# Shaping a minibinder against deoxycytidine deaminase

A protein surface that mixes exposed backbone, nonpolar patches and charged groups poses a problem of compensation: a binder must cover the nonpolar parts while finding partners for the polar groups it takes out of water. The site considered here, on deoxycytidine deaminase from Desulfomonile tiedjei, was such a surface. All structures and changes in binding described below were predicted by computation, and none was observed experimentally.

Target sequence: MICVLTGEKIASLTQGLISAKKQKGECSLDLTVRSISQIETAGTLDFGGSEYTEASVQELIPEKRDPQEPYGWWKLKPGKYLIAYNESIIPPSNTVIMIFPHQRLVAAGISHESTAVDKLDTSIRILMNIGPEGGAIKENARISRALVVVSEPE

Starting binder: SIVEVPDSILQDVYDRFISKAKNYDELRDYTRQWFIDNGLPGDRKLFAAVLNILWGFLLPYKSQ

Modelled complex:
């Protein structure tokens, strides 16, 4: 038996929603992009952490097509990027948040790493890949979907 | 506020369709038809839960 939260329950635990009506599914919540950063220099990894370094990144400035529009577009060359979300989710204990690409993102030819986290806060970054055709993403686009899986209760 | 997903339902839909579906739309349509065929056409929350779980499995297989 796998138990998941309803979309309404997930939304009730979420800060930073753009539109609850558009983002709520029956058992999911769409996540919206706040920022995209380009990876400039790879980091390093070791066993103990004394030689661990993070990648260096440059936050990208979205560009408006029309000065009167409230939101711009990221026009993305092929490469690797880090995405961050508008939403924060602090779920109950004994849950895991699964974050995966929205079907629209995949249909647009873009992918990102699926991940599992205990909470979604402003520090979470997800690795996104832009293929040879490039990509375009608008500010606040619904690019990911969250599912909250409940561990077996006591 | 919780949707319970029976292992038997998830397993049967997975076994039938995970390798057959080429994209989200096909997975959704196959899963919806399965729910109709199995007497569950109105259980929208269970359908959505099964679909979202299976979509996560499909992504690693199809995204290469």
């Amino acid at each position: 038996m796998i138990c998941v939260l309803t979309g309404e329950k997930i939304a009730s635990l979420t800060q930073g929603l753009i539109s609850a009506k558009k983002q709520k599914g029956e058992c999911s919540l769409d996540l919206t992009v706040r920022s995209i950063s380009q990876i400039e220099t790879a980091g390093t990894l070791d066993f103990g952490g004394s030689e661990y370094t993070e990648a260096s990144v440059q936050e990208l400035i979205p560009e408006k097509r029309d000065p009167q529009e409230p939101y711009g577009w990221w026009k993305l060359k092929p490469g690797k990027y880090l995405i961050a979300y508008n939403e924060s989710i602090i779920p109950p204990s004994n849950t895991v948040i699964m974050i995966f690409p929205h079907q629209r993102l995949v249909a647009a030819g873009i992918s990102h790493e699926s991940t599992a986290v205990d909470k979604l806060d402003t520090s979470i970054r997800i690795l996104m890949n832009i293929g040879p055709e490039g990509g375009a993403i608008k500010e606040n686009a619904r690019i990911s979907r969250a599912l909250v899986v409940v561990s077996e209760p006591e | 506020s919780i949707v319970e997903v029976p292992d038997s339902i998830l397993q049967d839909v997975y076994d039938r369709f995970i390798s057959k579906a080429k994209n989200y739309d096909e997975l959704r349509d196959y899963t919806r038809q399965w729910f109709i065929d199995n007497g569950l056409p109105g259980d929208r929350k269970l359908f959505a839960a099964v679909l979202n779980i299976l979509w996560g499995f499909l992504l690693p297989y199809k995204s290469q």

The 64-residue binder laid a short N-terminal strand alongside a strand of the target and set its third helix across the neighboring surface. Each step mutated the incumbent, the best design so far, and was judged against it. Residues below belong to the binder unless assigned to the target.

## Around the target's N-terminal strand

The first step changed proline 6 to methionine and aspartate 7 to tryptophan. Pro6, in the loop after the binder's strand, had grazed target Met1, while Asp7, in the first helix, had hydrogen-bonded to that residue's backbone. The pair left the design a far weaker predicted binder. No reliable binding arrangement emerged, so the likely costs of a looser loop and a bulky indole could not be separated.

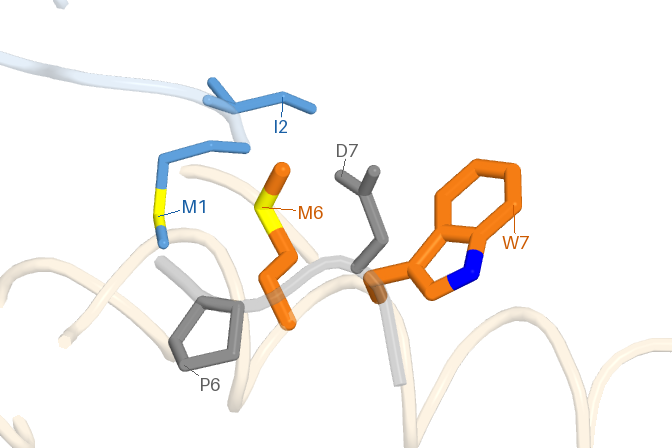
Proline 6 to methionine and aspartate 7 to tryptophan, overlaid on the incumbent's pose near target Met1 and Ile2, with old side chains gray, new ones orange and target residues blue. Here and below, any dashes link polar atoms that lie close in one sampled model; only those that persist from model to model count as bonds in the text.

Step 2 changed aspartate 7 to valine, removing the same hydrogen bond, and proline 41 to aspartate, at a loop position without lasting target contact. For this variant, the computed affinity declined. Val7 lay against target Met1 and Ile2, and Pro6 settled onto target Met1, but Glu4 lost contact with target Cys3. Asp41 found no steady partner. Either mutation could have been responsible.

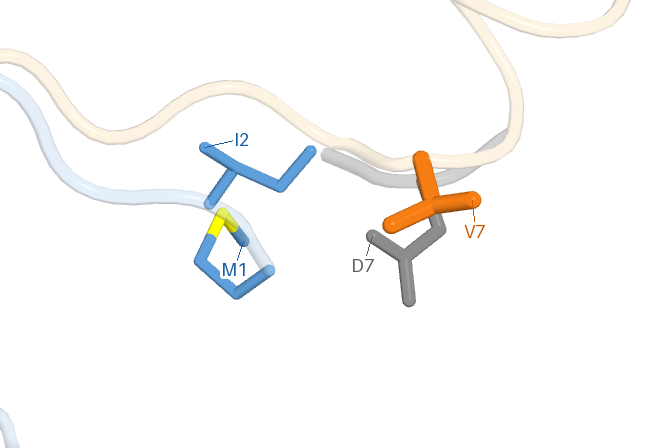
Aspartate 7 to valine, beside target Met1 and Ile2.

Step 3 changed only aspartate 7 to isoleucine, again giving up the bond to target Met1. This mutation was predicted to weaken affinity for the target. Ile7 rested against target Met1 and Ile2, and Pro6 again closed in on target Met1. The added nonpolar contact evidently did not pay, suggesting that a branched hydrophobe suited the polar end of the target chain less well than aspartate.

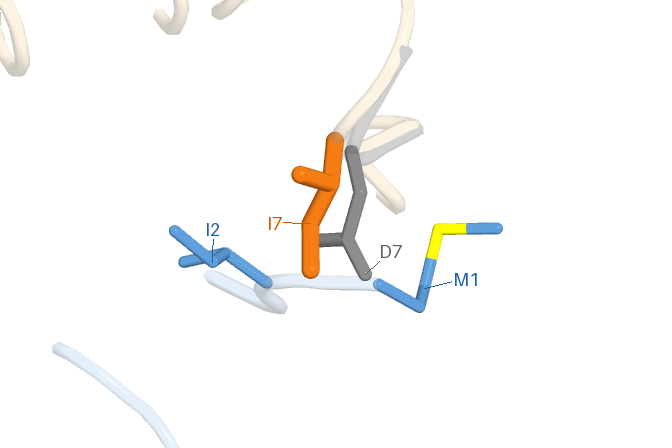
Aspartate 7 to isoleucine, beside target Met1 and Ile2.

Step 4 changed isoleucine 2 to tryptophan and tyrosine 24 to threonine. Ile2, on the strand, had touched target Cys3, and Tyr24, on the second helix, target Gln103. These mutations left a much weaker binder in the model. Trp2 spread over target Cys3, Val4, Leu5 and Val150, and Thr24 still reached target Gln103. The contacts did not explain the loss, though an awkwardly seated indole or the missing tyrosine ring might have contributed.

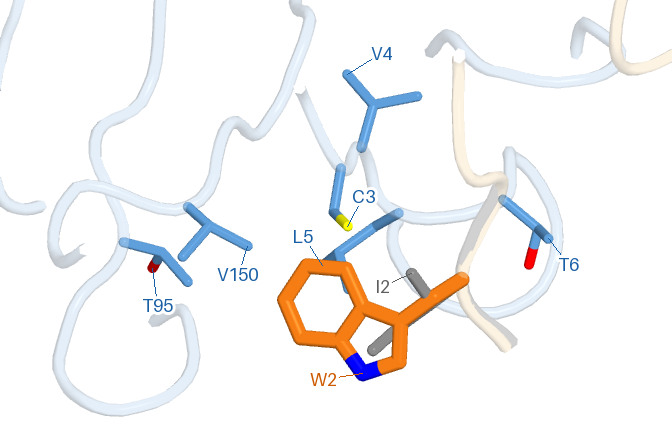
Isoleucine 2 to tryptophan, with target Cys3, Val4, Leu5 and Val150 among the residues drawn.

Step 5 combined aspartate 7 to isoleucine with asparagine 52 to alanine. Asp7 had bonded to target Met1, while Asn52, on the third helix, had lightly brushed target Cys27, Ser28, Phe100, Arg145 and Leu147. For the double mutant, predicted affinity fell. Ile7 behaved as before, and Ala52 only skimmed target Phe100 and Leu147. Since Ile7 alone had been unfavorable, the alanine's own effect remained uncertain.

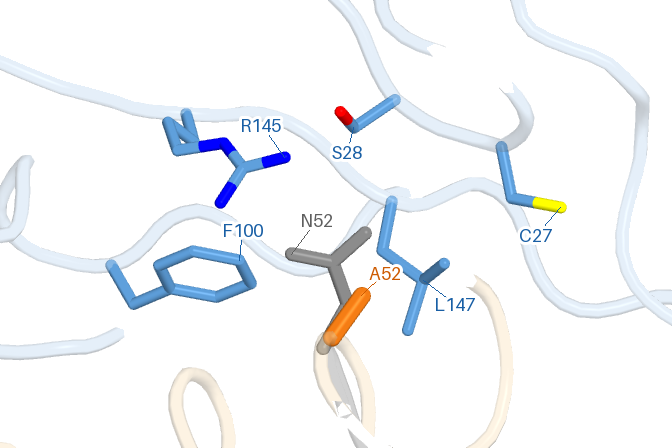
Asparagine 52 to alanine, facing target Cys27, Ser28, Phe100, Arg145 and Leu147.

Step 6 changed isoleucine 2 to leucine and glutamate 4 to leucine. Both strand residues had touched target Cys3, and Glu4 also target Met1. The result was predicted to be about an equally good binder, and the incumbent stayed. Leu2 met target Cys3 and Leu5, while Leu4 kept only target Cys3. Because strands pair through their backbones, moderate side-chain changes were probably easy to absorb here.

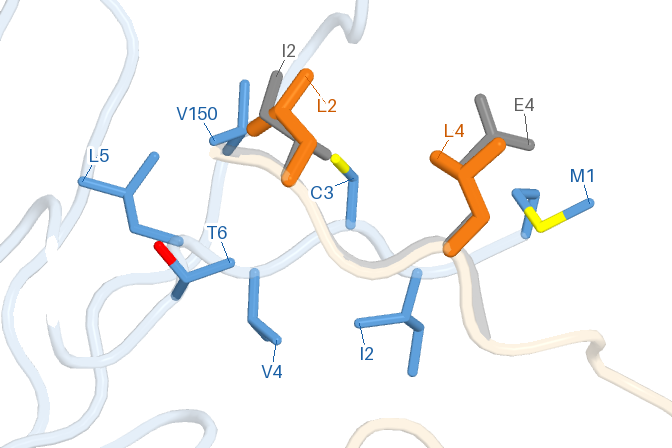
Isoleucine 2 to leucine and glutamate 4 to leucine, along target residues Met1 through Thr6.

## The target's Glu26 loop

Step 7 changed arginine 44 to glutamine and alanine 49 to glutamate, both on the third helix. Arg44 had formed a salt bridge with target Glu26, and Ala49 had nestled against target Cys27. For this variant, computed affinity dropped sharply, and the binder could not be placed with confidence. Removing a positive charge while adding a negative one near an acidic loop plausibly caused repulsion, and glutamate may also have been too large for the alanine's space.

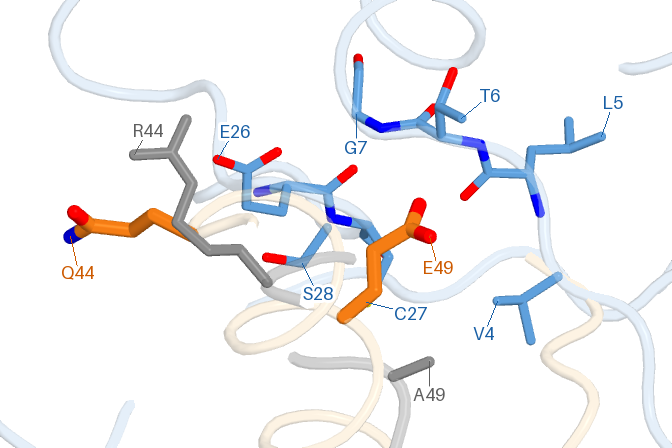
Arginine 44 to glutamine and alanine 49 to glutamate, overlaid on the incumbent's pose near target Thr6, Glu26 and Cys27.

Step 8 changed aspartate 7 to alanine and arginine 44 to lysine, altering the polar partners of target Met1 and Glu26. Together they left predicted affinity roughly as it was, and neither was kept. Ala7 and Lys44 made only glancing contact with those respective residues. Neither original interaction therefore seemed indispensable. The trouble with Ile7 may have lain in its bulk or shape, and lysine may have preserved a useful positive charge.

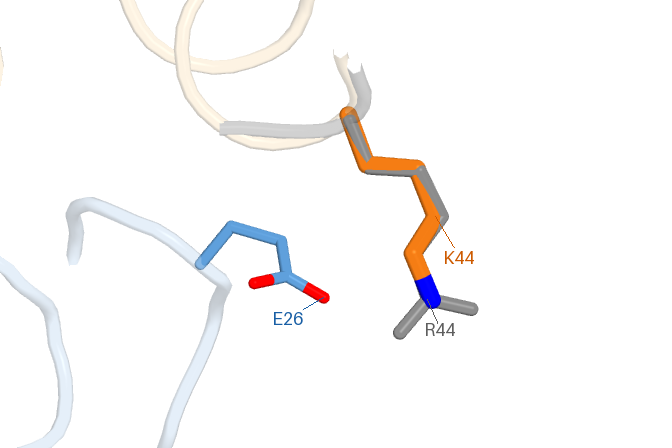
Arginine 44 to lysine, opposite target Glu26.

Step 9 changed lysine 45 to leucine and asparagine 52 to aspartate. Lys45 had lain across target Thr6 and Glu26, forming a salt bridge with the latter, whereas Asn52 had only faint contacts. The exchange left a weaker predicted binder. Leu45 still touched target Glu26 but could not pair with its charge, and Asp52 formed a salt bridge with target Arg145. The new ion pair perhaps failed to repay the loss of the old one, or the cost of taking a carboxylate out of water.

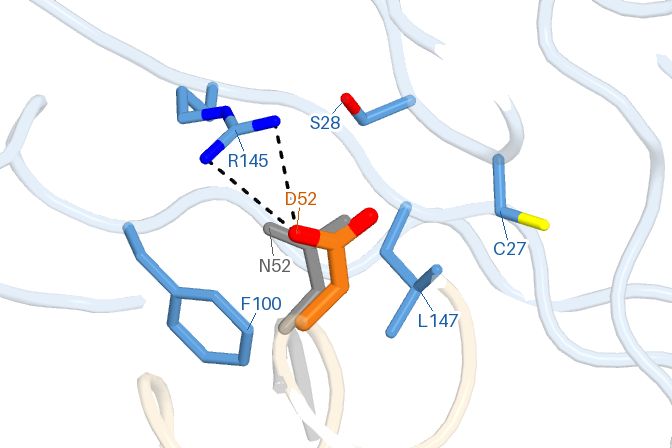
Asparagine 52 to aspartate, with target Arg145 and nearby Cys27, Ser28, Phe100 and Leu147.

Step 10 changed alanine 48 to serine, where the methyl group had rested against target Glu26. For the serine variant, modelled affinity held about steady, and alanine was retained. Ser48 touched both target Glu26 and Cys27. There appeared to be room for a hydroxyl group but little reward for it.

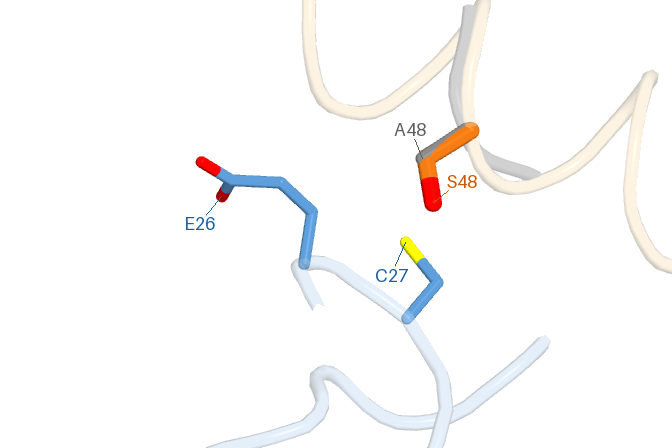
Alanine 48 to serine, beside target Glu26 and Cys27.

## The paired strands and the target's Phe100 patch

Step 11 changed glutamate 4 to glycine, deleting a side chain that had leaned on target Met1 and Cys3. The deletion left an about equally good binder by prediction and was not adopted. Gly4 merely grazed target Met1, Ile2 and Cys3, so the glutamate's contacts had probably contributed little.

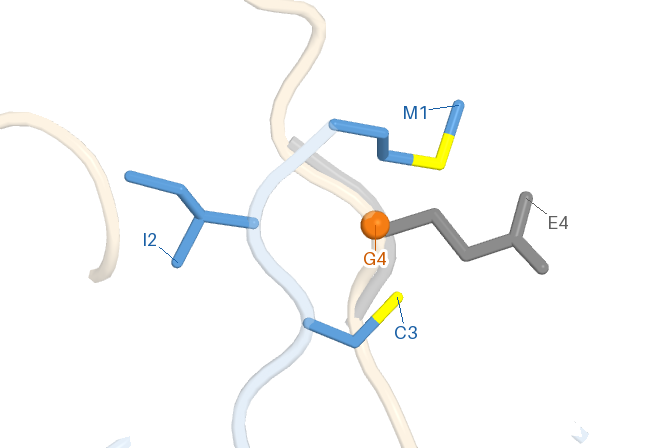
Glutamate 4 to glycine, beside target Met1, Ile2 and Cys3.

Step 12 changed valine 3 to alanine and arginine 44 to leucine. Val3 had paired its backbone with target Val4, and Arg44 its charge with target Glu26. For this pair, predicted affinity declined steeply, and no trustworthy complex was obtained. The strand and helix contacts may have been undermined at once, although the share of each was unknown.

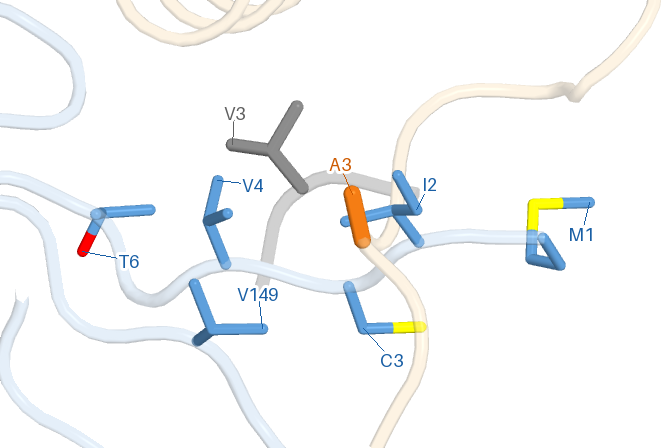
Valine 3 to alanine, overlaid on the incumbent's pose near target Cys3, Val4 and Thr6.

Step 13 changed proline 6 to isoleucine and tryptophan 55 to isoleucine. Pro6 had scarcely reached target Met1, but Trp55, on the third helix, had covered target Phe100, Gln103 and Val106 and hydrogen-bonded to the backbone of target Pro101. The mutations were predicted to weaken affinity greatly, leaving the binder's placement uncertain. Isoleucine offers neither the broad face nor the hydrogen-bond donor of an indole, a plausible cause, although the other variant lacking Pro6 had fared badly too.

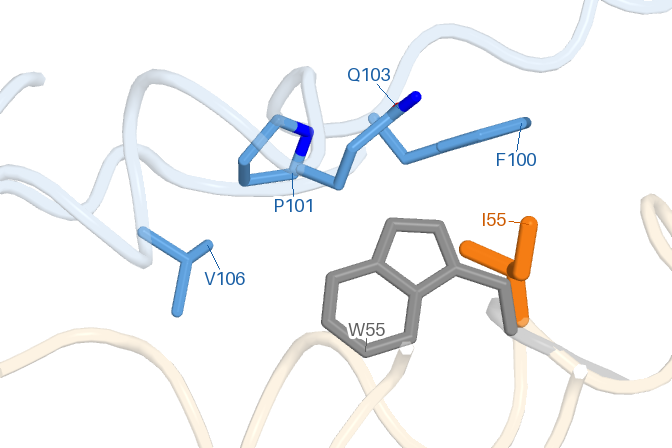
Tryptophan 55 to isoleucine, overlaid on the incumbent's pose at target Phe100, Pro101, Gln103 and Val106.

Step 14 changed glutamate 4 to asparagine, at the position adjoining target Met1 and Cys3. This left the computed binding about as good as before, and the incumbent stood. Asn4 kept only the contact with target Met1. Together with leucine and glycine, it suggested a position largely indifferent to size and charge.

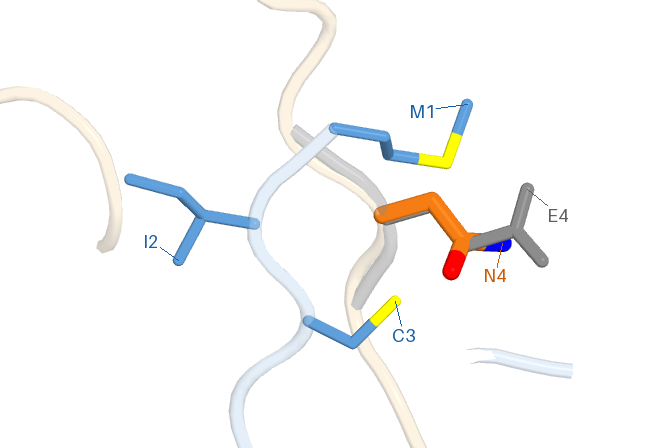
Glutamate 4 to asparagine, beside target Met1, Ile2 and Cys3.

Step 15 changed valine 3 to alanine alone, at the strand position paired with target Val4. For this variant, predicted affinity declined. The backbone hydrogen bonding survived, but Lys45 lost its salt bridge to target Glu26. Valine favors strand geometry, and its branched side chain may also have helped hold the strand and third helix in register. The loss was smaller than in step 12, implying that Leu44 had added to the damage there.

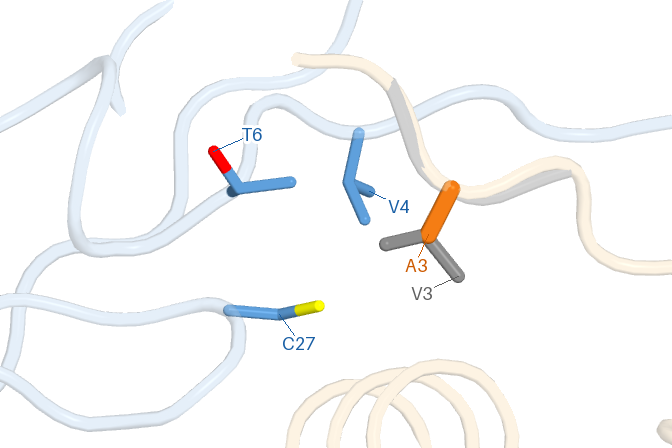
Valine 3 to alanine, with target Val4, Thr6 and Cys27.

## Along the binder's third helix

Step 16 changed arginine 28 to lysine in the second helix and lysine 62 to methionine near the end of the third. Neither original residue had made lasting contact with the target. The pair improved predicted affinity, and the variant became the incumbent. Lys28 had no steady target partner, Met62 just brushed target Val106, and Asn52 now rested against target Leu147. A nonpolar side chain beside the hydrophobic patch may have helped seat the helix, but neither mutation was tested alone.

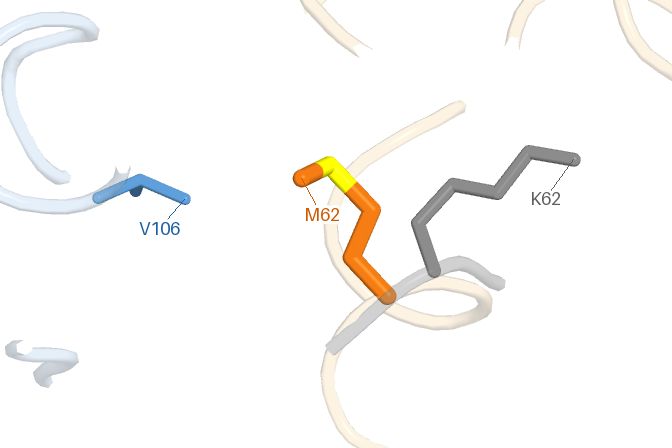
Lysine 62 to methionine, near target Val106.

Step 17 added leucine 54 to methionine, at a third-helix position with no regular target contact. The mutation left a stronger predicted binder and was carried forward with Lys28 and Met62. Met54 did not engage the target either, yet Asn52 gained a hydrogen bond to the backbone of target Cys27, and Leu10 took over from Val5 in packing against target Ile2. The benefit was presumably indirect, with the flexible methionine letting the binder's helices settle differently.

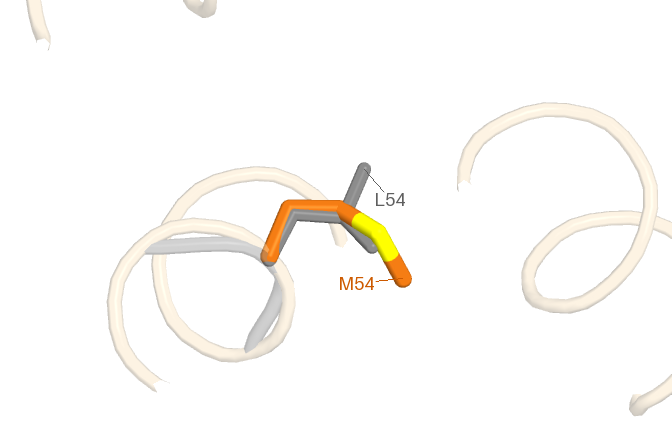
Leucine 54 to methionine, with no target residue close enough to be drawn.

Step 18 changed aspartate 7 to leucine and asparagine 52 to proline. Asp7 had bonded to the backbone of target Met1, and Asn52 to that of target Cys27 while touching target Leu147. For this variant, computed affinity fell far below the incumbent's. Leu7 lay against target Met1 and Ile2, Pro52 only skimmed target Phe100 and Leu147, and Lys45 lost its hold on target Thr6 and Glu26, salt bridge included. Proline lacks the amide hydrogen that a helix needs and probably distorted this one, though Leu7 may have contributed.

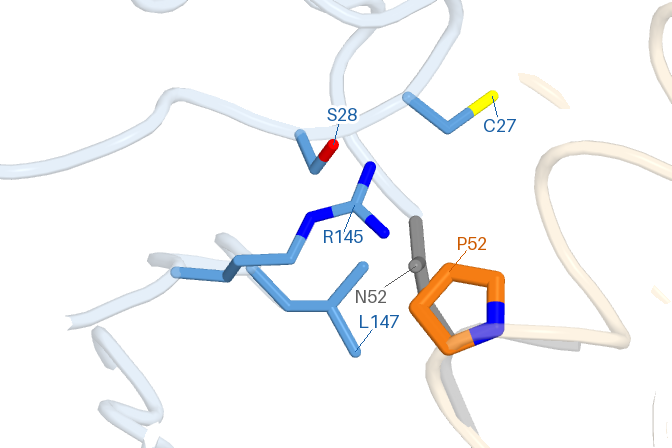
Asparagine 52 to proline, facing target Cys27, Ser28, Arg145 and Leu147.

Step 19 changed arginine 44 to lysine and methionine 54 to glutamine. Arg44 had lain against target Glu26 in a salt bridge, while Met54 had no steady target partner. The combination was predicted to weaken affinity. Lys44 hardly reached target Glu26, Gln54 stayed off the interface, Ala48 lost target Cys27, and Asn52 lost both its hydrogen bond and its contact with target Leu147. Lys44 had been tolerated in step 8, albeit in another background, so a polar residue disturbing the packing at position 54 was the likelier cause.

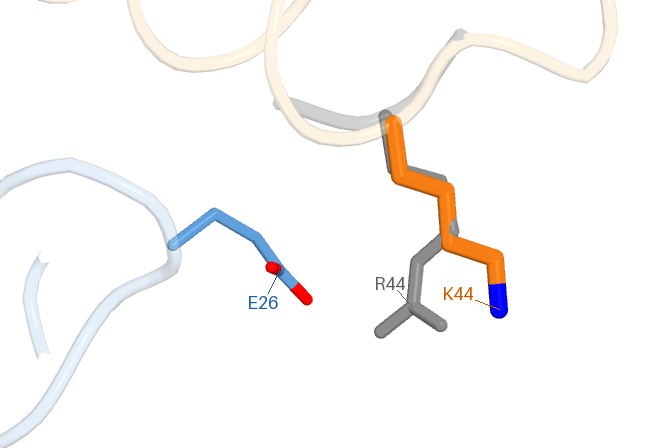
Arginine 44 to lysine, near target Glu26.

## The interface as a whole

The best design was the incumbent from step 17, which carried arginine 28 to lysine, leucine 54 to methionine and lysine 62 to methionine. It was predicted to bind far better than the starting design, with a confidently modelled interface.

Final binder: SIVEVPDSILQDVYDRFISKAKNYDELKDYTRQWFIDNGLPGDRKLFAAVLNIMWGFLLPYMSQ

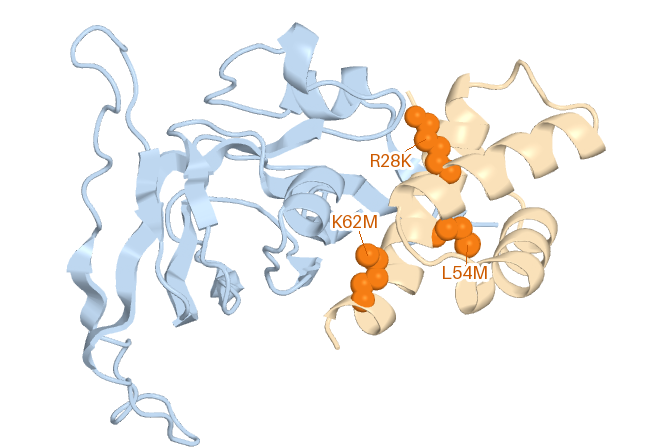
The whole final complex, with the target pale blue, the binder pale orange and the side chains that differ from the start as orange spheres.

The predictions favored a binder that held the target in three regions. Along the strand, the backbones of Ser1, Val3 and Val5 paired with target Thr6, Val4 and Ile2. Valine was preferred to alanine at position 3, position 4 was permissive, and position 7 suited aspartate or apparently alanine. At the acidic loop, positive side chains at positions 44 and 45 faced target Glu26, small residues at 48 and 49 fitted against target Cys27, and the neutral amide of Asn52 bonded to that residue's backbone. At the patch around target Phe100 and Pro101, Trp55 supplied an aromatic face and a hydrogen bond, flanked by nonpolar Leu59 and by Tyr24 on target Gln103.

The predictions disfavored larger hydrophobes at position 7 and variants that removed a positive charge near target Glu26. Losing Pro6, Tyr24 or Trp55, or introducing Trp2, Glu49, Pro52 or Gln54, also accompanied weaker computed binding, although each was tested only alongside another mutation. What the predictions rewarded was keeping the main contact residues and adjusting those behind and beside them, with methionine at position 54 the clearest case.